# Editing a nanobody against isochorismate lyase

The binder covers a patch of helices and connecting loops on isochorismate lyase from Pseudomonadota. This surface mixes exposed hydrophobic side chains with a cluster of aspartates, a few other polar residues and an arginine. The target sequence used here may be a single domain of the enzyme.

Target sequence: MTATGEVLDLERMRADVARVLDCAPAEIGDDDNLIDLDLDSMRMLGLVLAWGNTGLPLEFSQLAEHTTLRQWWGVVQTLQAAQRA

Starting nanobody (VHH): EVQLVESGGGVVQPGGSLRLSCAASGFTFSDYDMEWVRQAPGKGPEWVSSIWFILGSTLYADSVKGRFTISRDNSKNTLYLQMNSLRPEDTALYYCARGGGPDGERRRSRFDYSSQGTLVTVSS

Predicted complex (target, then binder):
Amino acid sequence: MTATGEVLDLERMRADVARVLDCAPAEIGDDDNLIDLDLDSMRMLGLVLAWGNTGLPLEFSQLAEHTTLRQWWGVVQTLQAAQRA
Amino acid sequence: EVQLVESGGGVVQPGGSLRLSCAASGFTFSDYDMEWVRQAPGKGPEWVSSIWFILGSTLYADSVKGRFTISRDNSKNTLYLQMNSLRPEDTALYYCARGGGPDGERRRSRFDYSSQGTLVTVSS
């Protein structure tokens, strides 16, 4: 995968989540419950829009079913694989 | 003044059901995420469920998935929690909390806007 700014990886997603939560990326574990870290609907919407701007057909509802970064990464991986197929 | 008043708790046998209510006032209820939090004796607060104002998305802790259903009625400024298949480990003080809103304001604590909560005791 070689597209400039079009491919997300887990560490970029961790950094983006940390940014909207005003914390360091090291504070966000893959299996941490993001709701316990004070994620809310507006911050989730911001992430969906930012990640969708990479060309990914990501919808709010696809992430809202899940509460961890690991689960979100799984959704993104599936969508990115489908785009390259 | 933000006020949240919980009701509907009680004593119920394992396997039973209860429906909790949370009457909200002092803010534009429909603009905010809402959630249920519980605190069992001697333990810290545990997030149970949220309902987000964006798309009405509902989220649940793994421990209650499939048994609890969160809902809201924006015309009545009321949040609900339907609890089915109750277990002894669901025994706790349940309270509602206002989550995030459109201006990105952060709360200091889930307890900032809750009142007394409503006690649920699951025991035979």
């Amino acid at each position: 995968m070689t597209a400039t700014g079009e491919v997300l990886d887990l560490e970029r997603m961790r950094a983006d989540v940390a940014r909207v939560l005003d914390c360091a990326p090291a504070e966000i574990g893959d299996d941490d419950n993001l709701i316990d870290l004070d994620l809310d609907s507006m911050r989730m919407l911001g992430l969906v829009l930012a990640w969708g701007n990479t060309g990914l057909p990501l919808e709010f509802s696809q992430l809202a079913e899940h509460t961890t970064l690991r689960q979100w990464w799984g959704v993104v991986q599936t969508l990115q694989a489908a785009q390259r197929a | 003044e933000v006020q949240l008043v919980e009701s509907g708790g009680g004593v119920v046998q394992p396997g039973g059901s209860l429906r909790l209510s949370c009457a909200a006032s002092g803010f534009t209820f429909s603009d905010y995420d809402m959630e249920w939090v519980r605190q069992a004796p001697g333990k810290g607060p545990e997030w149970v469920s949220s309902i987000w104002f964006i798309l009405g998305s509902t989220l649940y802790a793994d421990s209650v998935k499939g048994r609890f259903t969160i809902s809201r009625d924006n015309s009545k400024n009321t949040l609900y929690l339907q609890m089915n298949s109750l277990r002894p480990e669901d025994t706790a003080l349940y309270y509602c909390a206002r989550g995030g809103g459109p201006d990105g304001e952060r709360r200091r604590s889930r307890f900032d806007y809750s009142s007394q909560g409503t006690l649920v005791t699951v025991s035979s």

Residues are numbered sequentially along each chain, with no antibody numbering scheme. All structures and binding effects below are predicted by computation, and none is measured in a laboratory. Each variant makes one script-chosen edit to the running best, which at first is the starting nanobody.

## W52F

On a quick pass, W52F seems to help predicted binding. In the binder's CDR2, W52 lies against target I35, L39, D40, S41, M44 and F60. Phenylalanine keeps I35, S41, M44 and F60, gives up L39 and D40, and reaches target A64. Binder L59 also picks up target T67.

The smaller ring may fit this largely hydrophobic site more comfortably while remaining broad enough to span it. W52F is carried forward.

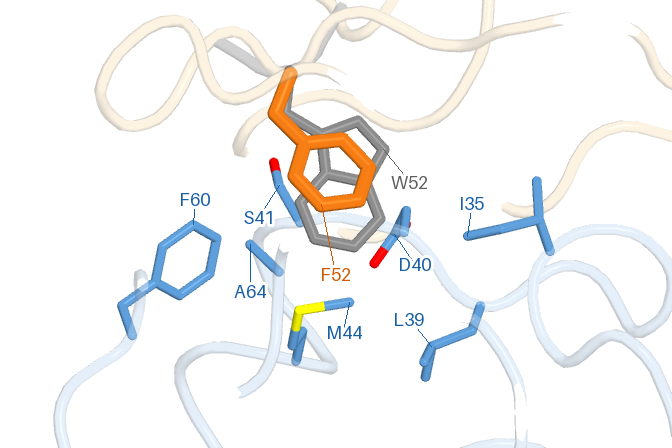
W52F among target I35, S41, M44, F60 and A64, with the old side chain in gray, the new one in orange and target residues in blue. These views use one predicted model apiece and draw its polar contacts as dashes; a bond that most other predictions lack is treated as absent in the text.

## R107G

R107G is predicted to make the binder looser than the running best. Binder R107 forms a salt bridge with target D38, whereas glycine makes no lasting contact. Neighboring binder R106 also loses its hydrogen bond to the backbone of target L21. The missing charge pair is a likely cause, and glycine's flexibility may unsettle the loop as well. The edit is dropped.

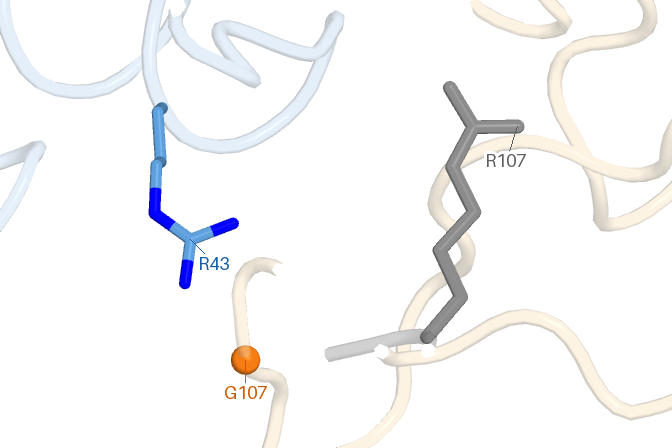
R107G with target R43, the old binder superimposed on the new pose.

## F53N

Owing to F53N, the modelled complex weakens sharply. The ring of F53, in the binder's CDR2, rests on target M42. Asparagine trades that contact for a hydrogen bond to target S41, and binder D33 stops packing against that serine. The new bond apparently cannot pay for placing a polar amide here and disturbing the fit around S41. F53 stays.

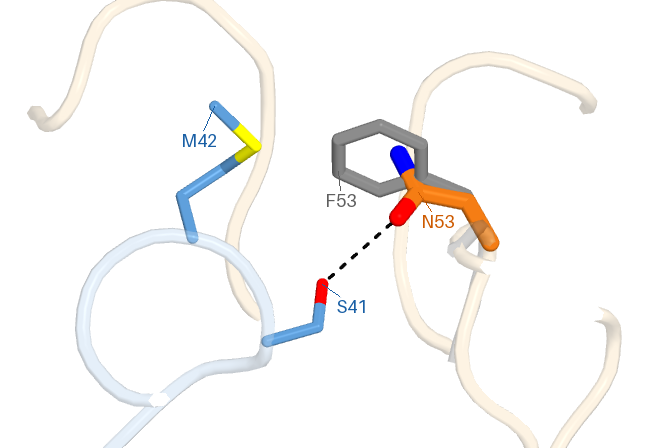
F53N beside target S41 and M42.

## R106S

At first look, R106S seems to hurt predicted binding. Binder R106 hydrogen-bonds to the backbone of target L21 and lies along target R43, despite their shared positive charge. Serine only grazes target D38 and R43, and binder R110 loses its salt bridge to target D36. The long arginine's contacts appear to be worth more than relief from charge repulsion, and the edit is not kept.

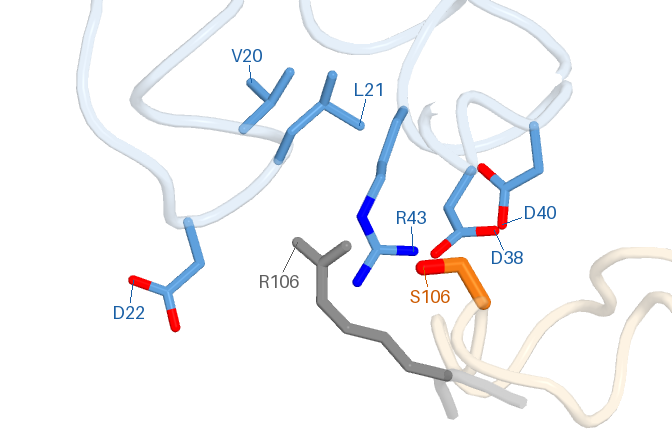
R106S near target L21, D38 and R43.

## F52M

F52M gives a binder expected to be looser than the running best. Methionine still meets target S41, M44 and F60, but misses I35 and A64, which the phenylalanine covers. New contacts from binder F53 to target S41 and from binder L59 to target H66 do not make up the difference. A flat, rigid ring probably fills this site better than a narrow, flexible chain. F52 stays.

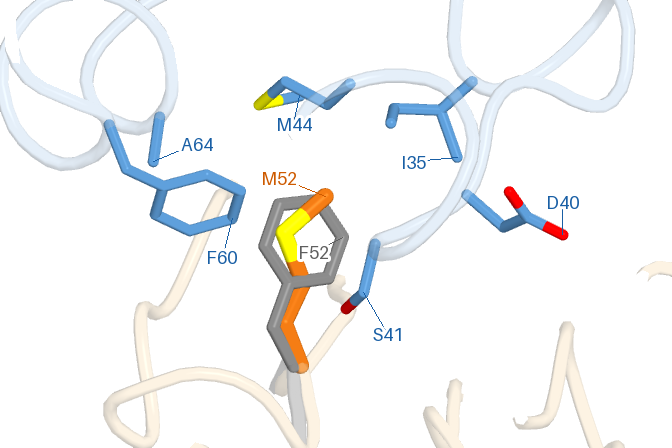
F52M among target I35, S41, M44, F60 and A64.

## L55F

With L55F, the complex is predicted to hold about as well as before. Leucine and phenylalanine at this CDR2 position both lean on target F60, so the larger side chain finds no new partner. Elsewhere, binder W47 loses touch with target N33. Either hydrophobic residue seems adequate, and the running best keeps L55.

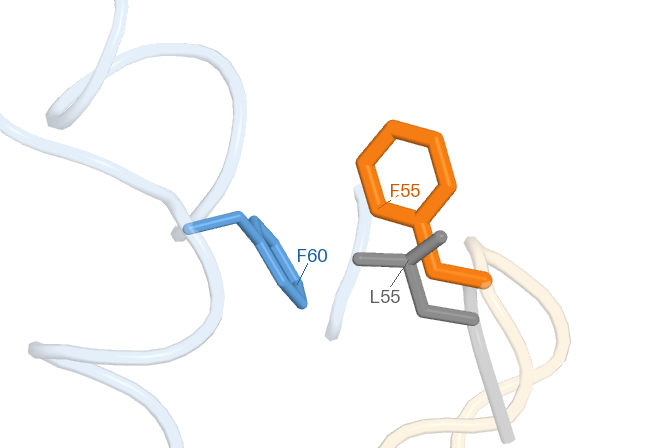
L55F next to target F60.

## I54L

A quick pass on I54L suggests that it hurts predicted binding. Both isomers at this CDR2 position touch target S41, M42, L45 and F60, so the contacts do not explain the decline. Moving the side chain's branch point could subtly alter the fit in this design. I54 is retained.

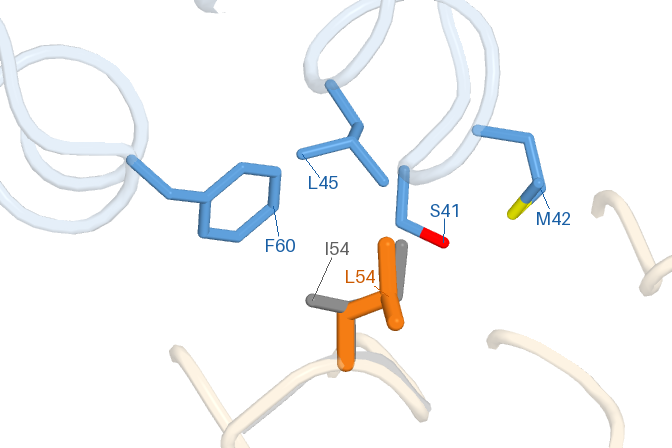
I54L among target S41, M42, L45 and F60.

## S57F

S57F likely makes a looser binder than the running best, according to the prediction. Binder S57, in CDR2, only skims target F60 and A64. Phenylalanine settles against both and against target S61, but binder L55 loses its contact with F60. The new ring may be competing for surface that a neighbor already covers. The edit is discarded.

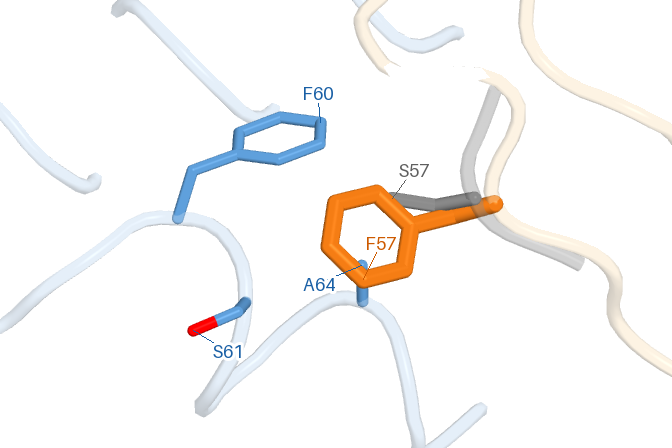
S57F beside target F60, S61 and A64.

## G104S

Owing to G104S, the computed complex becomes much weaker. Binder G104 makes a backbone hydrogen bond to target R43, while serine has no stable contact with the target. The losses spread: binder D33 no longer packs against target S41, binder L59 leaves target T67, and binder R107 loses its salt bridge to target D38.

Glycine allows backbone angles that are costly for other residues, so this loop may need it to hold its shape. G104 stays.

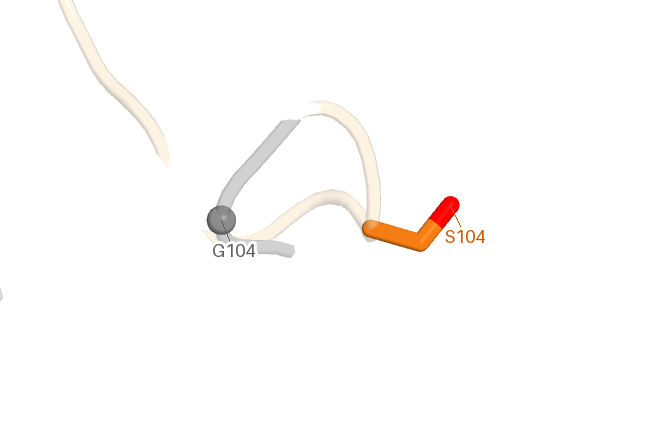
G104S with the old binder superimposed on the new pose and no target residue near enough to draw.

## R106I

On a quick reading, R106I seems to hurt modelled binding. Isoleucine loses the arginine's hydrogen bond to the backbone of target L21 and makes only glancing contact with target L21, D38 and R43. Since serine also falls short, the position probably benefits from arginine's combination of reach and a hydrogen-bonding tip. The running best is unchanged.

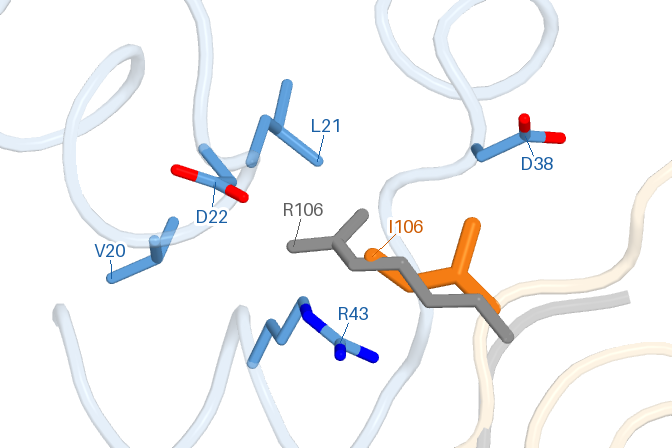
R106I near target L21, D38 and R43.

## R107S

R107S is expected to loosen the binder relative to the running best. The salt bridge to target D38 dwindles to a faint touch. Binder S57 gains contact with target F60, but binder F52 slips off target I35 and A64, and binder D33 loses its packing against target S41. Both replacements for R107 remove its charge and length, which points to the value of pairing with D38. The arginine stays.

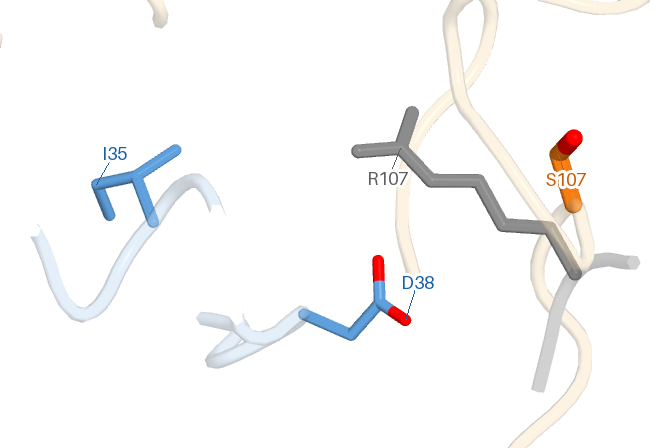
R107S with target I35 and D38.

## D33L

With D33L, the predicted complex weakens greatly. Binder D33, in CDR1, sits against target S41 and hydrogen-bonds to both its backbone and its side chain. The leucine variant cannot be placed reliably on the target, so its contacts are unknown. Leucine is similar in size to aspartate but its side chain cannot accept hydrogen bonds, suggesting that these bonds help anchor the binder. The edit is rejected.

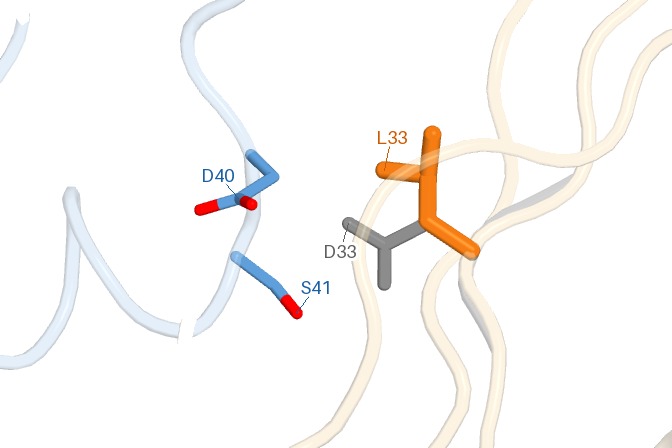
D33L by target D40 and S41, with the variant superimposed on the earlier design's pose.

## G100I

A quick pass on G100I points to poorer predicted binding. Binder G100 hardly meets target D40, whereas isoleucine presses against D40 and M42. In exchange, binder D33 loses its packing against target S41 and its hydrogen bond to that residue's backbone, and binder F52 loses target I35. The added bulk seems to displace more useful contacts than it creates. G100 stays.

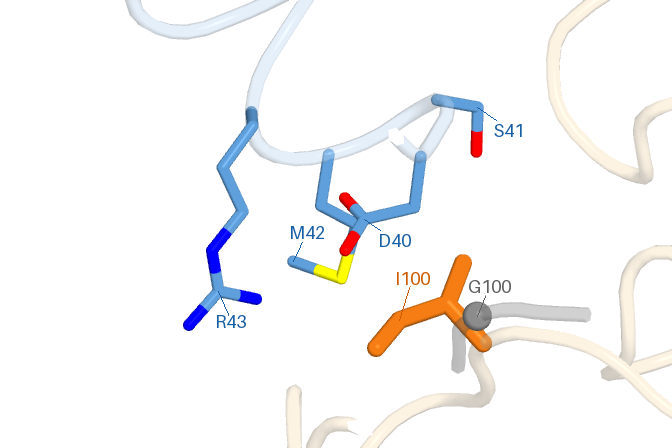
G100I near target D40, S41, M42 and R43.

## P102I

P102I is predicted to make the binder tighter than the running best. Proline and isoleucine both merely brush target M42, so the contacts offer no explanation. Removing proline's backbone constraint might let the loop settle more favorably, though that is conjecture. The edit is carried forward, making the running best W52F/P102I.

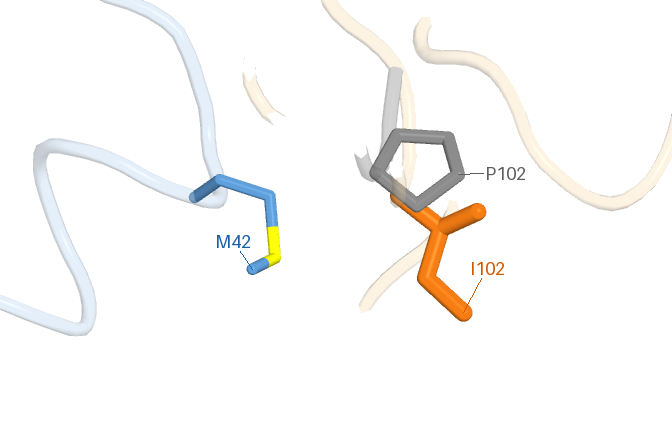
P102I beside target M42.

## L59D

Owing to L59D, the modelled complex weakens severely. In the running best, CDR2 residue L59 rests on target A64. With aspartate there, no dependable binding arrangement emerges. A carboxylate is costly to bury against nonpolar surface, and the target's acidic residues may repel it too. The edit is dropped.

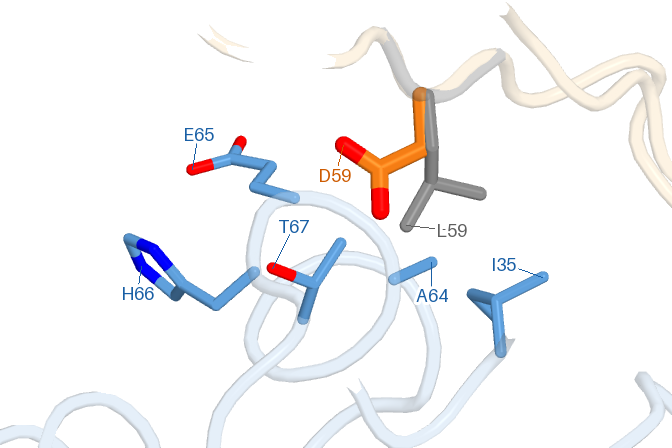
L59D near target I35, A64, E65, H66 and T67, with the variant superimposed on the earlier design's pose.

## I54L on W52F/P102I

On this pass, I54L seems about neutral for predicted binding. Leucine keeps target L45 and F60 and exchanges packing against S41 and M42 for a backbone hydrogen bond to S41. Binder F52 gains target D40 but loses A64, binder F53 gains target S41, and binder R106 stops packing against target L21.

These shifts appear to cancel out. The same edit is unfavorable without P102I, so its effect may depend on the surrounding design. I54 stays.

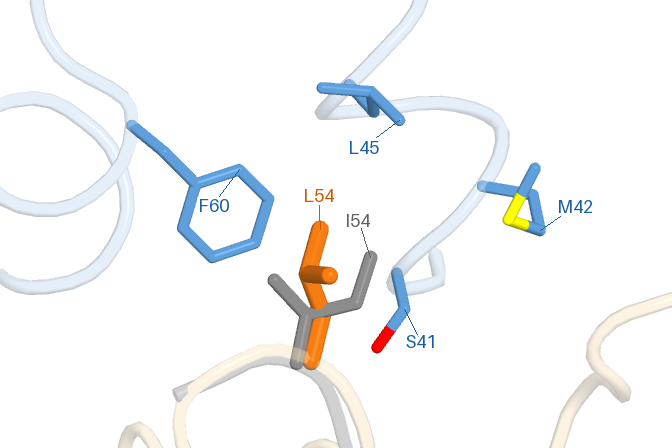
I54L with target S41, M42, L45 and F60.

## F53L

F53L likely leaves the binder neither tighter nor looser than the running best, as computed. Leucine gives up the ring's contact with target M42 and only grazes S41, while binder I54 loses target L45. The M42 contact therefore looks dispensable here, and the large penalty for F53N may owe more to polarity than to loss of the ring. The running best keeps F53.

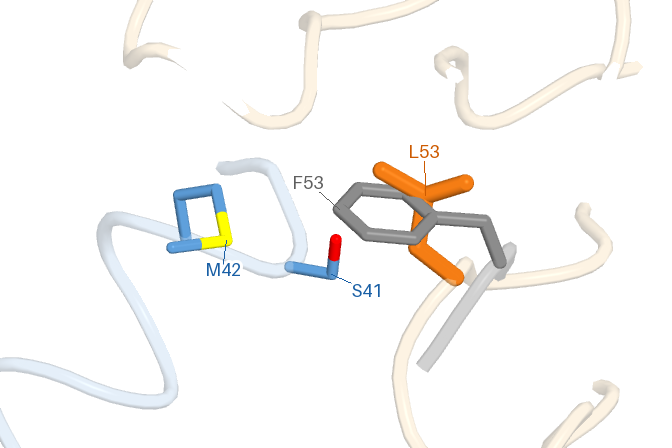
F53L beside target S41 and M42.

## D33Y

Because of D33Y, the complex is predicted to be far weaker. The edit removes the carboxylate that hydrogen-bonds to target S41, and the variant has no trustworthy placement on the target. Tyrosine can form hydrogen bonds, but its hydroxyl sits at the far end of a bulky ring. Together with D33L, this suggests a need for a short polar side chain. D33 is retained.

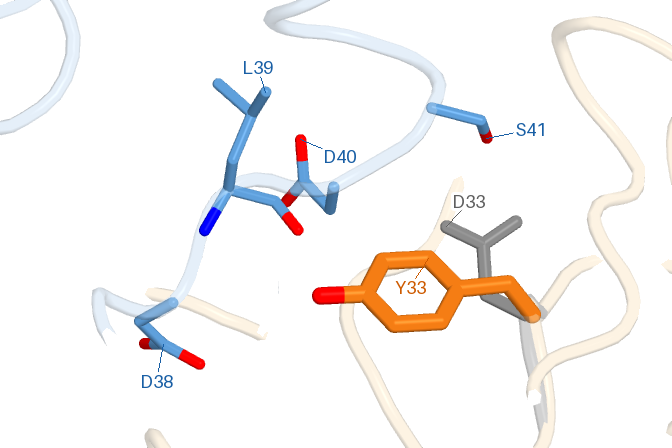
D33Y near target D38, L39, D40 and S41, with the variant superimposed on the earlier design's pose.

## L59F

On a quick pass, L59F seems to help predicted binding. Where leucine touches only target A64, phenylalanine spans target I35, A64 and T67. Binder W47 gains target D36, binder F52 trades target A64 for D40, and binder F53 adds a backbone hydrogen bond to target S41, although binder I54 loses target M42.

A broader nonpolar side chain probably covers this patch more fully, which also fits the poor result with aspartate. L59F is carried forward.

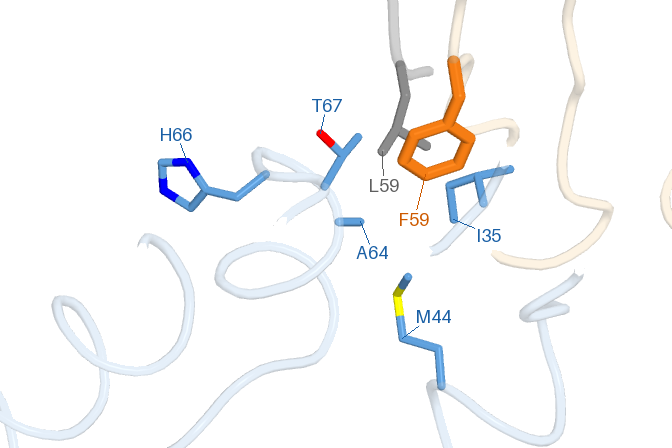
L59F among target I35, M44, A64, H66 and T67.

## W52F/L59F/P102I

The overall best design combines W52F/L59F/P102I. Its predicted binding is far better than that of the starting nanobody, and its interface is modelled with confidence.

Final sequence: EVQLVESGGGVVQPGGSLRLSCAASGFTFSDYDMEWVRQAPGKGPEWVSSIFFILGSTFYADSVKGRFTISRDNSKNTLYLQMNSLRPEDTALYYCARGGGIDGERRRSRFDYSSQGTLVTVSS

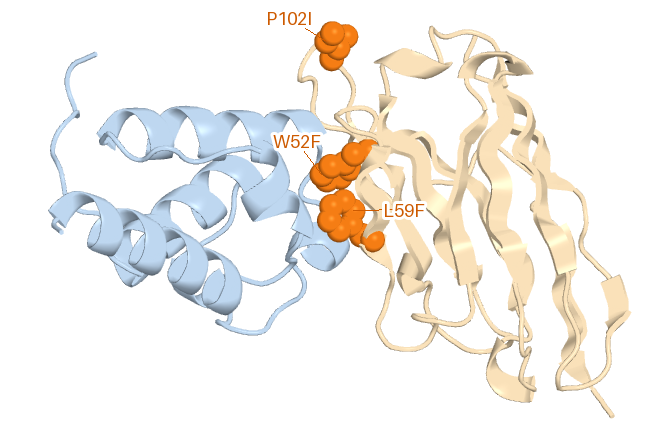
The whole final complex, with the target in pale blue, the binder in pale orange and the W52F/L59F/P102I side chains as orange spheres.

## What this target wants from a binder

The predictions favor a hydrophobic CDR2 spread over target I35, M44, L45, F60 and A64. Phenylalanine is the best residue tried at binder positions 52 and 59. Position 54 does at least as well with isoleucine as with leucine, while positions 53 and 55 accept either leucine or phenylalanine.

Around that core, they favor specific polar contacts: a short aspartate at binder position 33 for target S41, glycine at 104 for the backbone bond to target R43, and arginines at 106 and 107. Binder R106 reaches the target backbone around V20 and L21, and binder R107 pairs with target D38. Binder R110 also pairs with target D36 and D38, and binder W47 covers target N33, I35 and D36, though no variant tests either position. Isoleucine is preferred to proline at binder position 102, for reasons that remain unclear.

The largest predicted penalties come from replacing binder D33 or G104, or from putting asparagine at 53 or aspartate at 59. Added bulk at binder positions 57 and 100 is also disfavored, since the new contacts there come with the loss of established ones.